# Fitting a helical minibinder to ribosomal protein uS8

This site on small ribosomal subunit protein uS8, from Gammaproteobacteria, posed a problem of mixed chemistry. Aromatic and aliphatic side chains lay among lysines and glycine-containing loops, so a binder had to cover nonpolar surface while accommodating positive charges and exposed backbone.

Target sequence: MSMQDPISDMISRVKNAQSRGHKEVLFNSSKIKLGICKVLESKGYIKQVEVIGEKPKEEIKVILKYFEDAPVIKEFNRASKPGLRKYFSFDQIPLVKGGLGTAIMTTSKGIISSDQAKKEKLGGELICTVF

Starting minibinder, 79 residues long: SEEERRRLREELERIAREFIEELRREPEKLEEIERRFVEAVKRLFSDLPDDDELRTFGRRMAWILYELWEKAVEEVRRR

Predicted structure:
């Protein structure tokens, strides 16, 4: 578990909470974390995301989604890491499960899904993938 | 809604069966066939009503069917 990679920490917290069947999970807020969670919400991987508390101690609360007692998120993986960043043009973004999953990108217009990045012809850094 | 899930399941299963059979016949065209398989699934999902439970069911079905696809790909690559 890397304390130098807050995004990997968030991913681990979400996956651990799902494996335990928890209704929700909390972690420290940041712009990148919130952007990732908003993409997850819009794609239907989580039920809800909200920011709670006040600066400088804001937290993100994620309401997890399950279907027939199984987590909706099957895979949630870190792609770009400190020391090995992965950048792609809009037409070279890797497909997740042939295109049925989602890659989450940082771009000049913020944190968006691979589908949105392709539609808007925006390249950027591949943060993580979800399926 | 139960009828809707049944119809969606039947359509998704038909799509997977058709494309897996094509892959077994023409494994050298794997990339093209996979692209068309995914496009067919996505097209079916684009026509779904705004019903979170139905869309979540569809995602679960697509996950199961993509696992079957991956096993078929593994099978043809060993040959």

Every structure and every effect on binding described here was predicted by computation, not measured.

The binder began with its second helix against the target loop from Gly98 to Leu100, and its third across target Tyr45, Phe67 and Phe131. Each mutant was made from, and compared with, the best design so far, called the reference.

## The third helix and the loops at Phe67 and Lys97

Changing binder isoleucine 64 to glutamate left predicted affinity about the same. Neither side chain at this third-helix position made lasting contact with the target, which probably explained the tolerance. The starting design remained the reference.

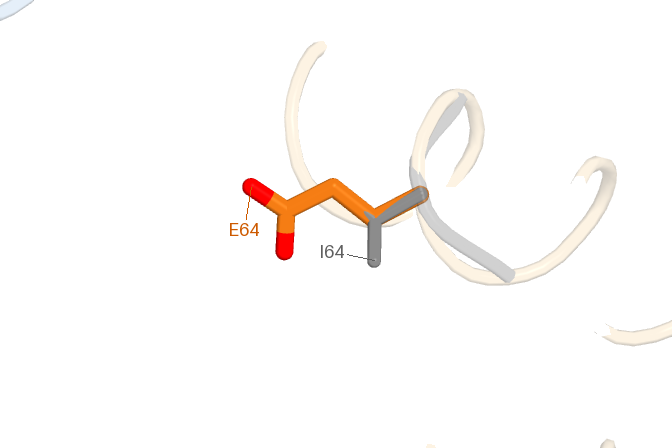
Isoleucine 64 to glutamate, with no target residue near enough to draw; close-ups show old side chains in gray, new ones in orange and target residues in blue. Only one of the repeated predictions is pictured each time, with dashes for its possible hydrogen bonds; the text counts only contacts that most of the models share.

The mutant combining lysine 42 to tyrosine with arginine 60 to phenylalanine was predicted to bind more weakly. Binder Lys42 had hydrogen-bonded to the backbone of target Gly99, whereas tyrosine only grazed target Asp115. Binder Phe60 lay against target Phe67 and Lys74 but could not replace arginine's hydrogen bond to the Phe67 backbone. Binder Tyr66 also lost its bond to the backbone of target Gly98. Losing these bonds was a plausible cost, though the effects of the two changes could not be separated.

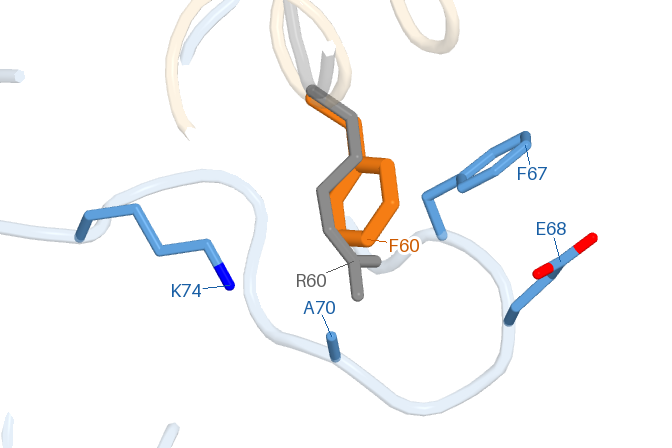
Arginine 60 to phenylalanine, beside target Phe67, Glu68, Ala70 and Lys74.

Predicted affinity decreased on changing glutamate 70 to lysine. The glutamate had formed a salt bridge with target Lys97, while the lysine found no stable partner and may have been repelled. The salt bridge from binder Glu67 to target Lys74 also disappeared, as did the hydrogen bond from binder Tyr66 to target Gly98.

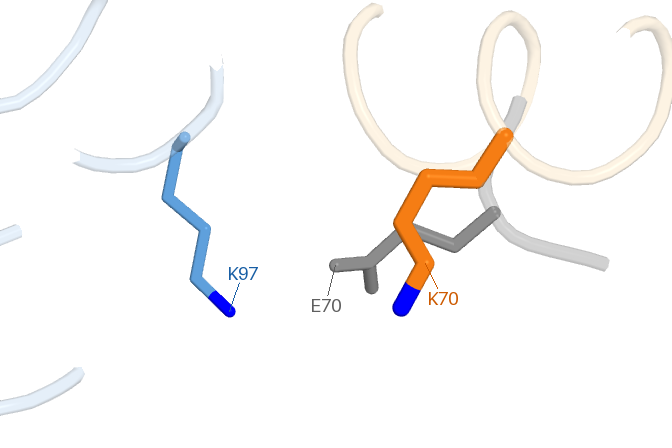
Glutamate 70 to lysine, with target Lys97.

## The surface around Tyr45, Lys65 and Val72

With arginine 59 changed to leucine, the design was predicted to bind more tightly and became the reference. Arginine had rested on target Tyr45 and hydrogen-bonded to it and to the backbone of target Lys43. Leucine instead nestled against target Gly44, Tyr45 and Val72, suggesting that this patch suited a compact nonpolar group better than a long charged one. Elsewhere, binder Thr56 gained a hydrogen bond to target Lys65, and binder Tyr66 lost its bond to target Gly98.

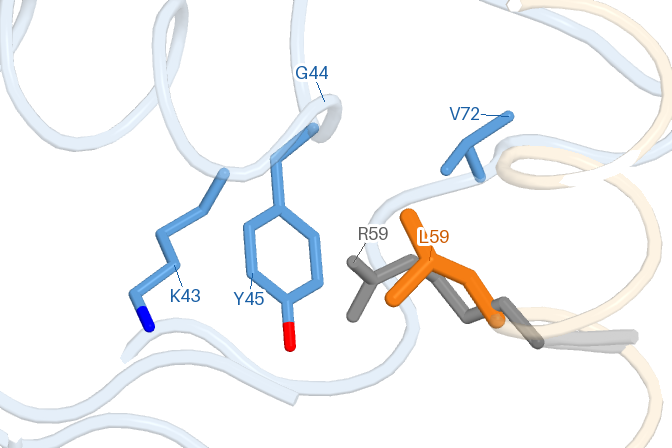
Arginine 59 to leucine, among target Lys43, Gly44, Tyr45 and Val72.

Changing threonine 56 to glutamate together with phenylalanine 57 to methionine decreased predicted affinity sharply. Binder Glu56 touched target Lys65, Phe67 and Val72 but lacked threonine's hydrogen bond to Lys65, while Met57 met Phe67 as the ring had. Binder Arg60 gained contact with target Ala70, but binder Asp52 lost its salt bridge to Lys65. Disrupted pairing around that lysine may have been responsible, although neither change was tested alone.

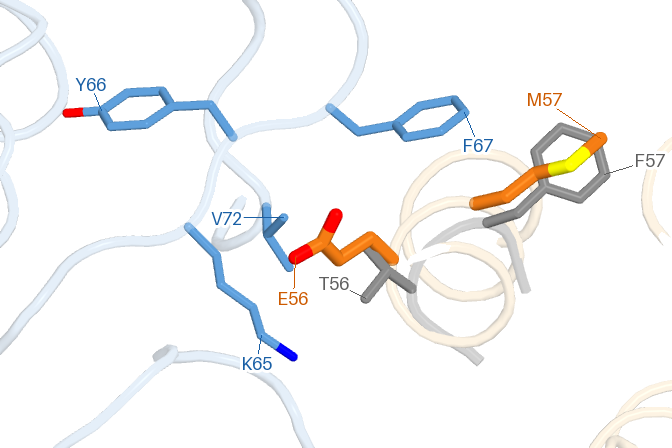
Threonine 56 to glutamate and phenylalanine 57 to methionine, near target Lys65, Phe67 and Val72.

Leucine 59 to phenylalanine was inferior by the score. The ring met the same target residues as leucine, Gly44, Tyr45 and Val72, and binder Trp63 added contacts with target Pro71, Val72 and Ile73. The contacts did not explain the decline; perhaps a flat ring fitted less comfortably than a branched chain.

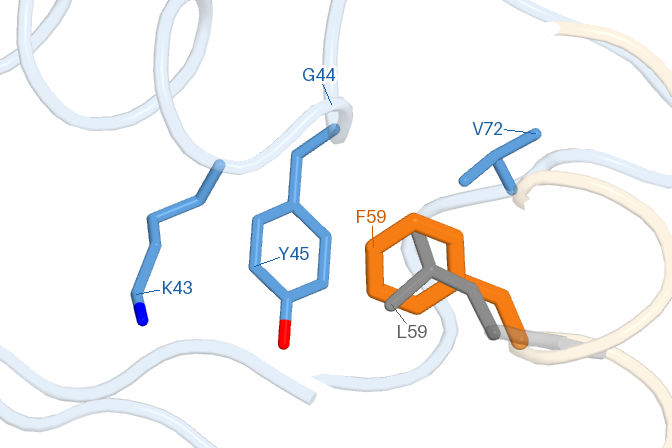
Leucine 59 to phenylalanine, with target Lys43, Gly44, Tyr45 and Val72.

A mutant pairing arginine 55 to tryptophan with leucine 59 to alanine was predicted to bind far more weakly. In the reference, binder Arg55 had no persistent target contact, and Leu59 covered the patch at target Tyr45. The mutant could not be placed reliably, so its contacts were unknown. Alanine may have left the patch underfilled, or the bulky tryptophan may have interfered.

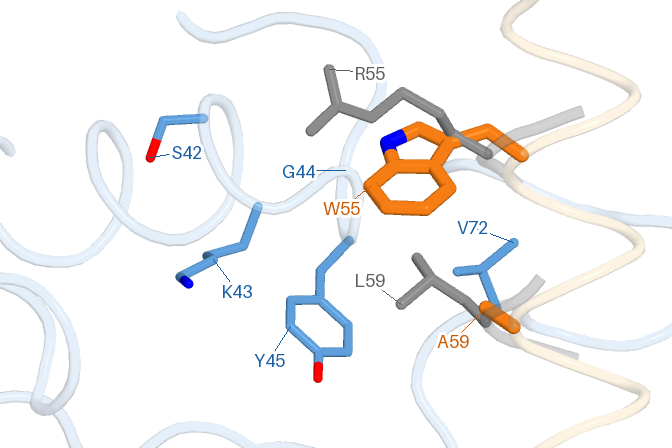
Arginine 55 to tryptophan and leucine 59 to alanine, with target Ser42 through Tyr45 and Val72.

## From Phe131 to the Lys97 loop

Tryptophan 63 to tyrosine increased predicted affinity and joined Leu59 in the reference. Both rings lay against target Lys74 and Phe131, but in the mutant binder Tyr66 also reached Phe131. The smaller ring may have allowed its neighbour, a helical turn away, to share that aromatic surface.

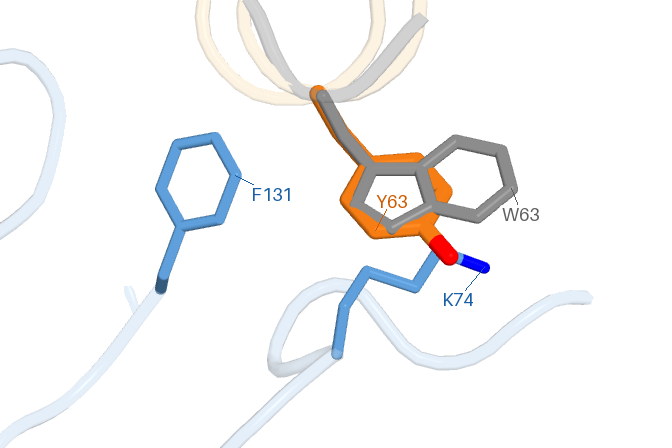
Tryptophan 63 to tyrosine, against target Lys74 and Phe131.

The combination of glutamate 34 to phenylalanine and isoleucine 64 to glutamate was superior by the score, and both changes were carried forward. On the second helix, Glu34 had only brushed target Gly98, whereas phenylalanine lay across target Lys97 and Gly98. Binder position 64 still made no lasting contact. Binder Arg55 settled against target Gly44, near the like charge of target Lys65, and binder Arg60 gained a hydrogen bond to the backbone of target Phe67. The salt bridge from binder Glu70 to Lys97 was lost.

Because the change at 64 had been neutral alone in the starting design, Phe34 was the likelier contributor. A glycine backbone and the hydrocarbon stem of a lysine can offer a ring a good resting surface.

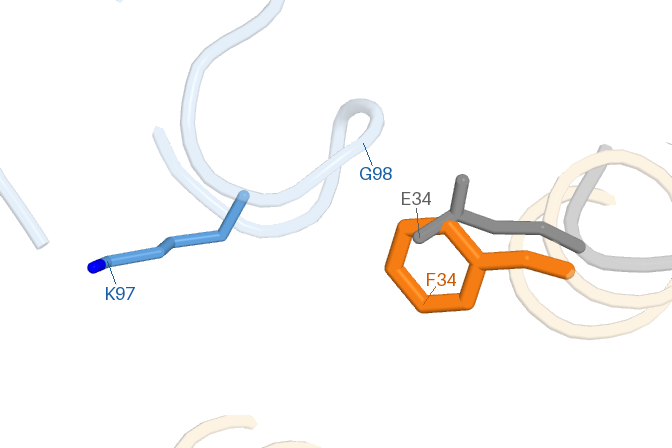
Glutamate 34 to phenylalanine, beside target Lys97 and Gly98.

## The ring and backbone of Phe67

Phenylalanine 57 to leucine made little difference to predicted affinity and was not kept. Leucine preserved the contact with target Phe67, suggesting that an aromatic partner was not essential here. Binder Arg55 also no longer sat close to target Lys65, with no evident net benefit.

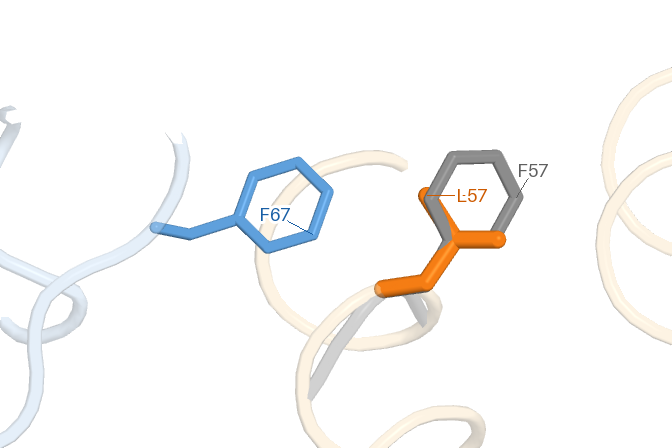
Phenylalanine 57 to leucine, against target Phe67.

Arginine 60 to lysine was about level with the reference by the score, and arginine stayed. It had hydrogen-bonded to the backbone of target Phe67 and Ala70 while lying near the positive charge of target Lys74. Lysine kept only the packing against Phe67, and the close approach of binder Arg55 to target Lys65 disappeared. Reduced repulsion may have offset the lost hydrogen bonds.

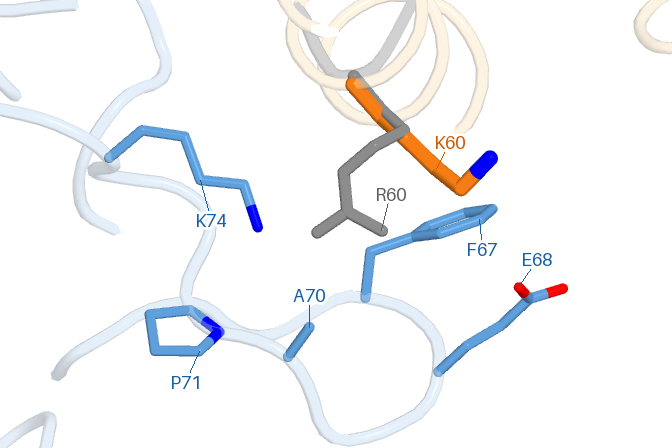
Arginine 60 to lysine, with target Phe67, Ala70 and Lys74 among the surrounding residues.

## The surfaces around Leu100 and Gly44

Changing alanine 62 to methionine lowered predicted affinity. Alanine touched target Leu100, and methionine extended to target Phe131 as well, but binder Arg55 lost its contact with target Gly44. The longer side chain may have shifted how the third helix sat, trading a local contact for a poorer overall fit.

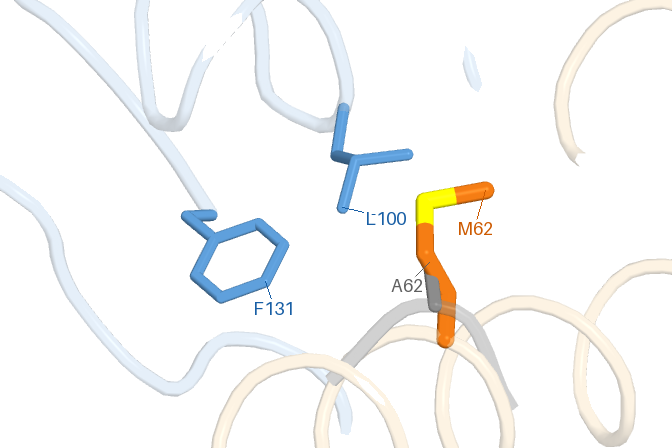
Alanine 62 to methionine, near target Leu100 and Phe131.

Phenylalanine 34 to tryptophan, made together with threonine 56 to lysine, was far inferior by the score. Binder Phe34 had covered target Lys97 and Gly98, and Thr56 had hydrogen-bonded to target Lys65 while touching target Phe67. No dependable model of the mutant complex emerged. Repulsion between the new lysine and Lys65 was plausible, but so was a poor fit of the larger ring.

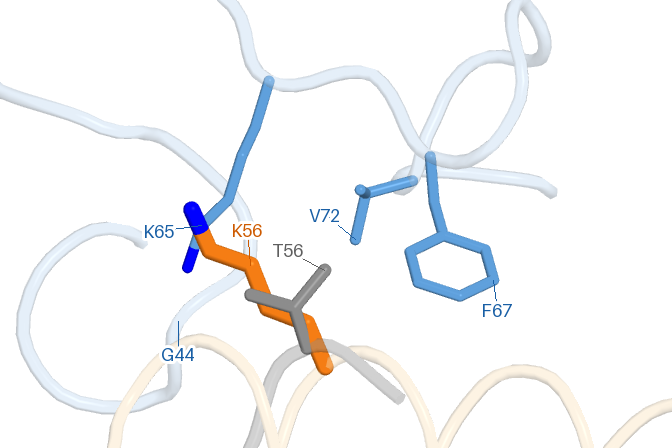
Threonine 56 to lysine, with the mutant overlaid on the reference pose near target Gly44, Lys65, Phe67 and Val72.

The arginine 55 to phenylalanine mutant was predicted to bind more weakly. Although near target Lys65, arginine had hydrogen-bonded to the backbone of target Ser42 and rested on Gly44. Phenylalanine contacted target Lys43 and Gly44 without that bond, and binder Ala62 lost touch with target Leu100. A hydrogen-bond donor appeared to serve this spot better than a nonpolar ring.

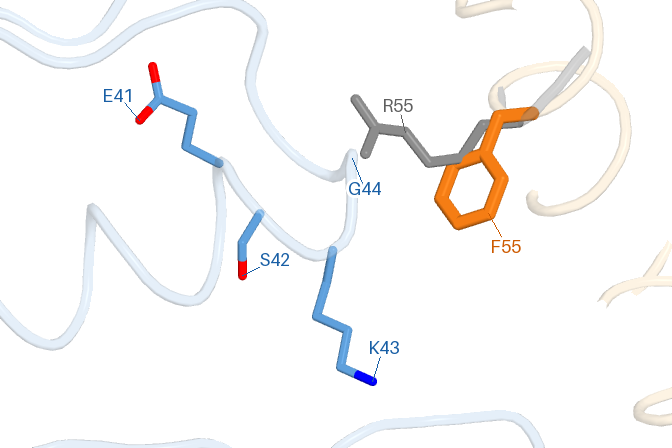
Arginine 55 to phenylalanine, alongside target Glu41, Ser42, Lys43 and Gly44.

Predicted affinity decreased steeply when leucine 59 to phenylalanine was combined with tyrosine 66 to arginine. Binder Leu59 had occupied the patch at target Tyr45, and binder Tyr66 had lain against target Lys97, Leu100 and Phe131. The mutant's placement was too uncertain to assign contacts. Phe59 alone had cost less in an earlier reference, hinting that a positive charge in place of the ring beside Lys97 added to the loss.

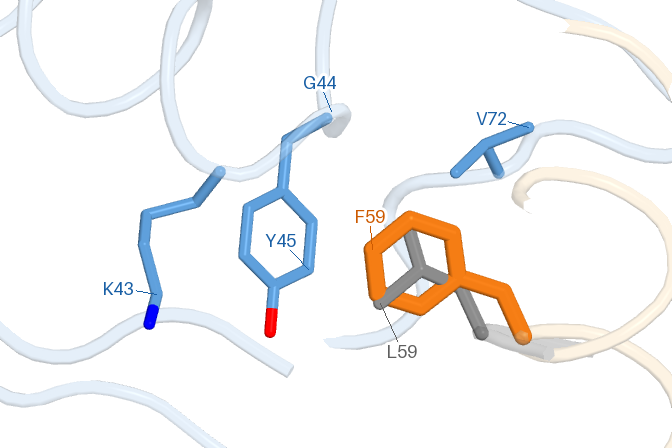
Leucine 59 to phenylalanine, shown with target Lys43, Gly44, Tyr45 and Val72.

Changing phenylalanine 34 to histidine gave weaker predicted binding. Where phenylalanine had covered target Lys97 and Gly98, the smaller, more polar ring scarcely reached Gly98. Binder Arg55 drew away from target Gly44 and Lys65, and binder Arg60 lost its bond to the backbone of target Phe67. Binder Glu70 regained its salt bridge with Lys97, but this apparently did not compensate, supporting a role for nonpolar packing at position 34.

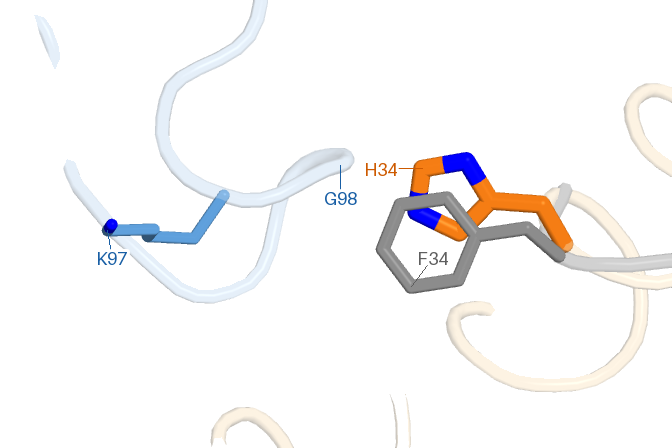
Phenylalanine 34 to histidine, beside target Lys97 and Gly98.

## The interface as a whole

The best design carried glutamate 34 to phenylalanine, arginine 59 to leucine, tryptophan 63 to tyrosine and isoleucine 64 to glutamate. It was predicted to bind far more tightly than the starting design, and its interface was modelled with confidence.

Final sequence: SEEERRRLREELERIAREFIEELRREPEKLEEIFRRFVEAVKRLFSDLPDDDELRTFGLRMAYELYELWEKAVEEVRRR

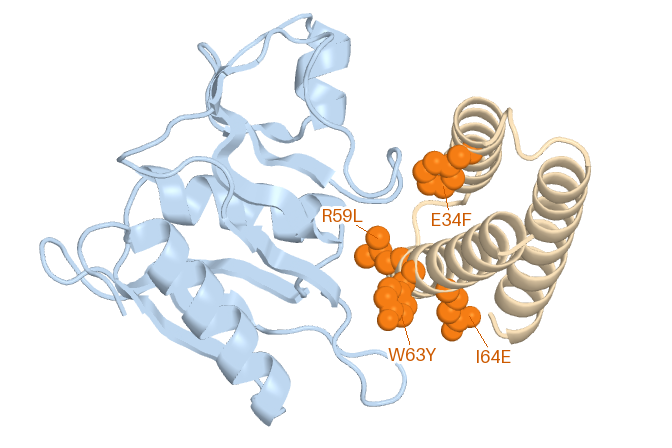
The final complex, with the target in pale blue, the binder in pale orange and side chains that differ from the start as orange spheres.

The predictions favored side chains sized to their patches: leucine at binder position 59 against target Tyr45 and Val72, tyrosine at 63 against target Lys74 and Phe131, and phenylalanine at 34 over target Lys97 and Gly98. Binder Val38, Val41, Ala62 and Tyr66 surrounded target Leu100, although the valines were never varied. Position 57 accepted either phenylalanine or leucine.

Around this packing, the favored design kept polar partners for the target: binder Asp52 and Thr56 for target Lys65, binder Lys42 for target Asp115, and binder Arg55 for the backbone of target Ser42. Arginine and lysine served about equally at 60. The predictions argued against extra bulk at 59 or 62, histidine at 34, phenylalanine at 55 and lysine at 70. Charged replacements at 56 and 66 also looked risky, though that evidence came only from paired changes.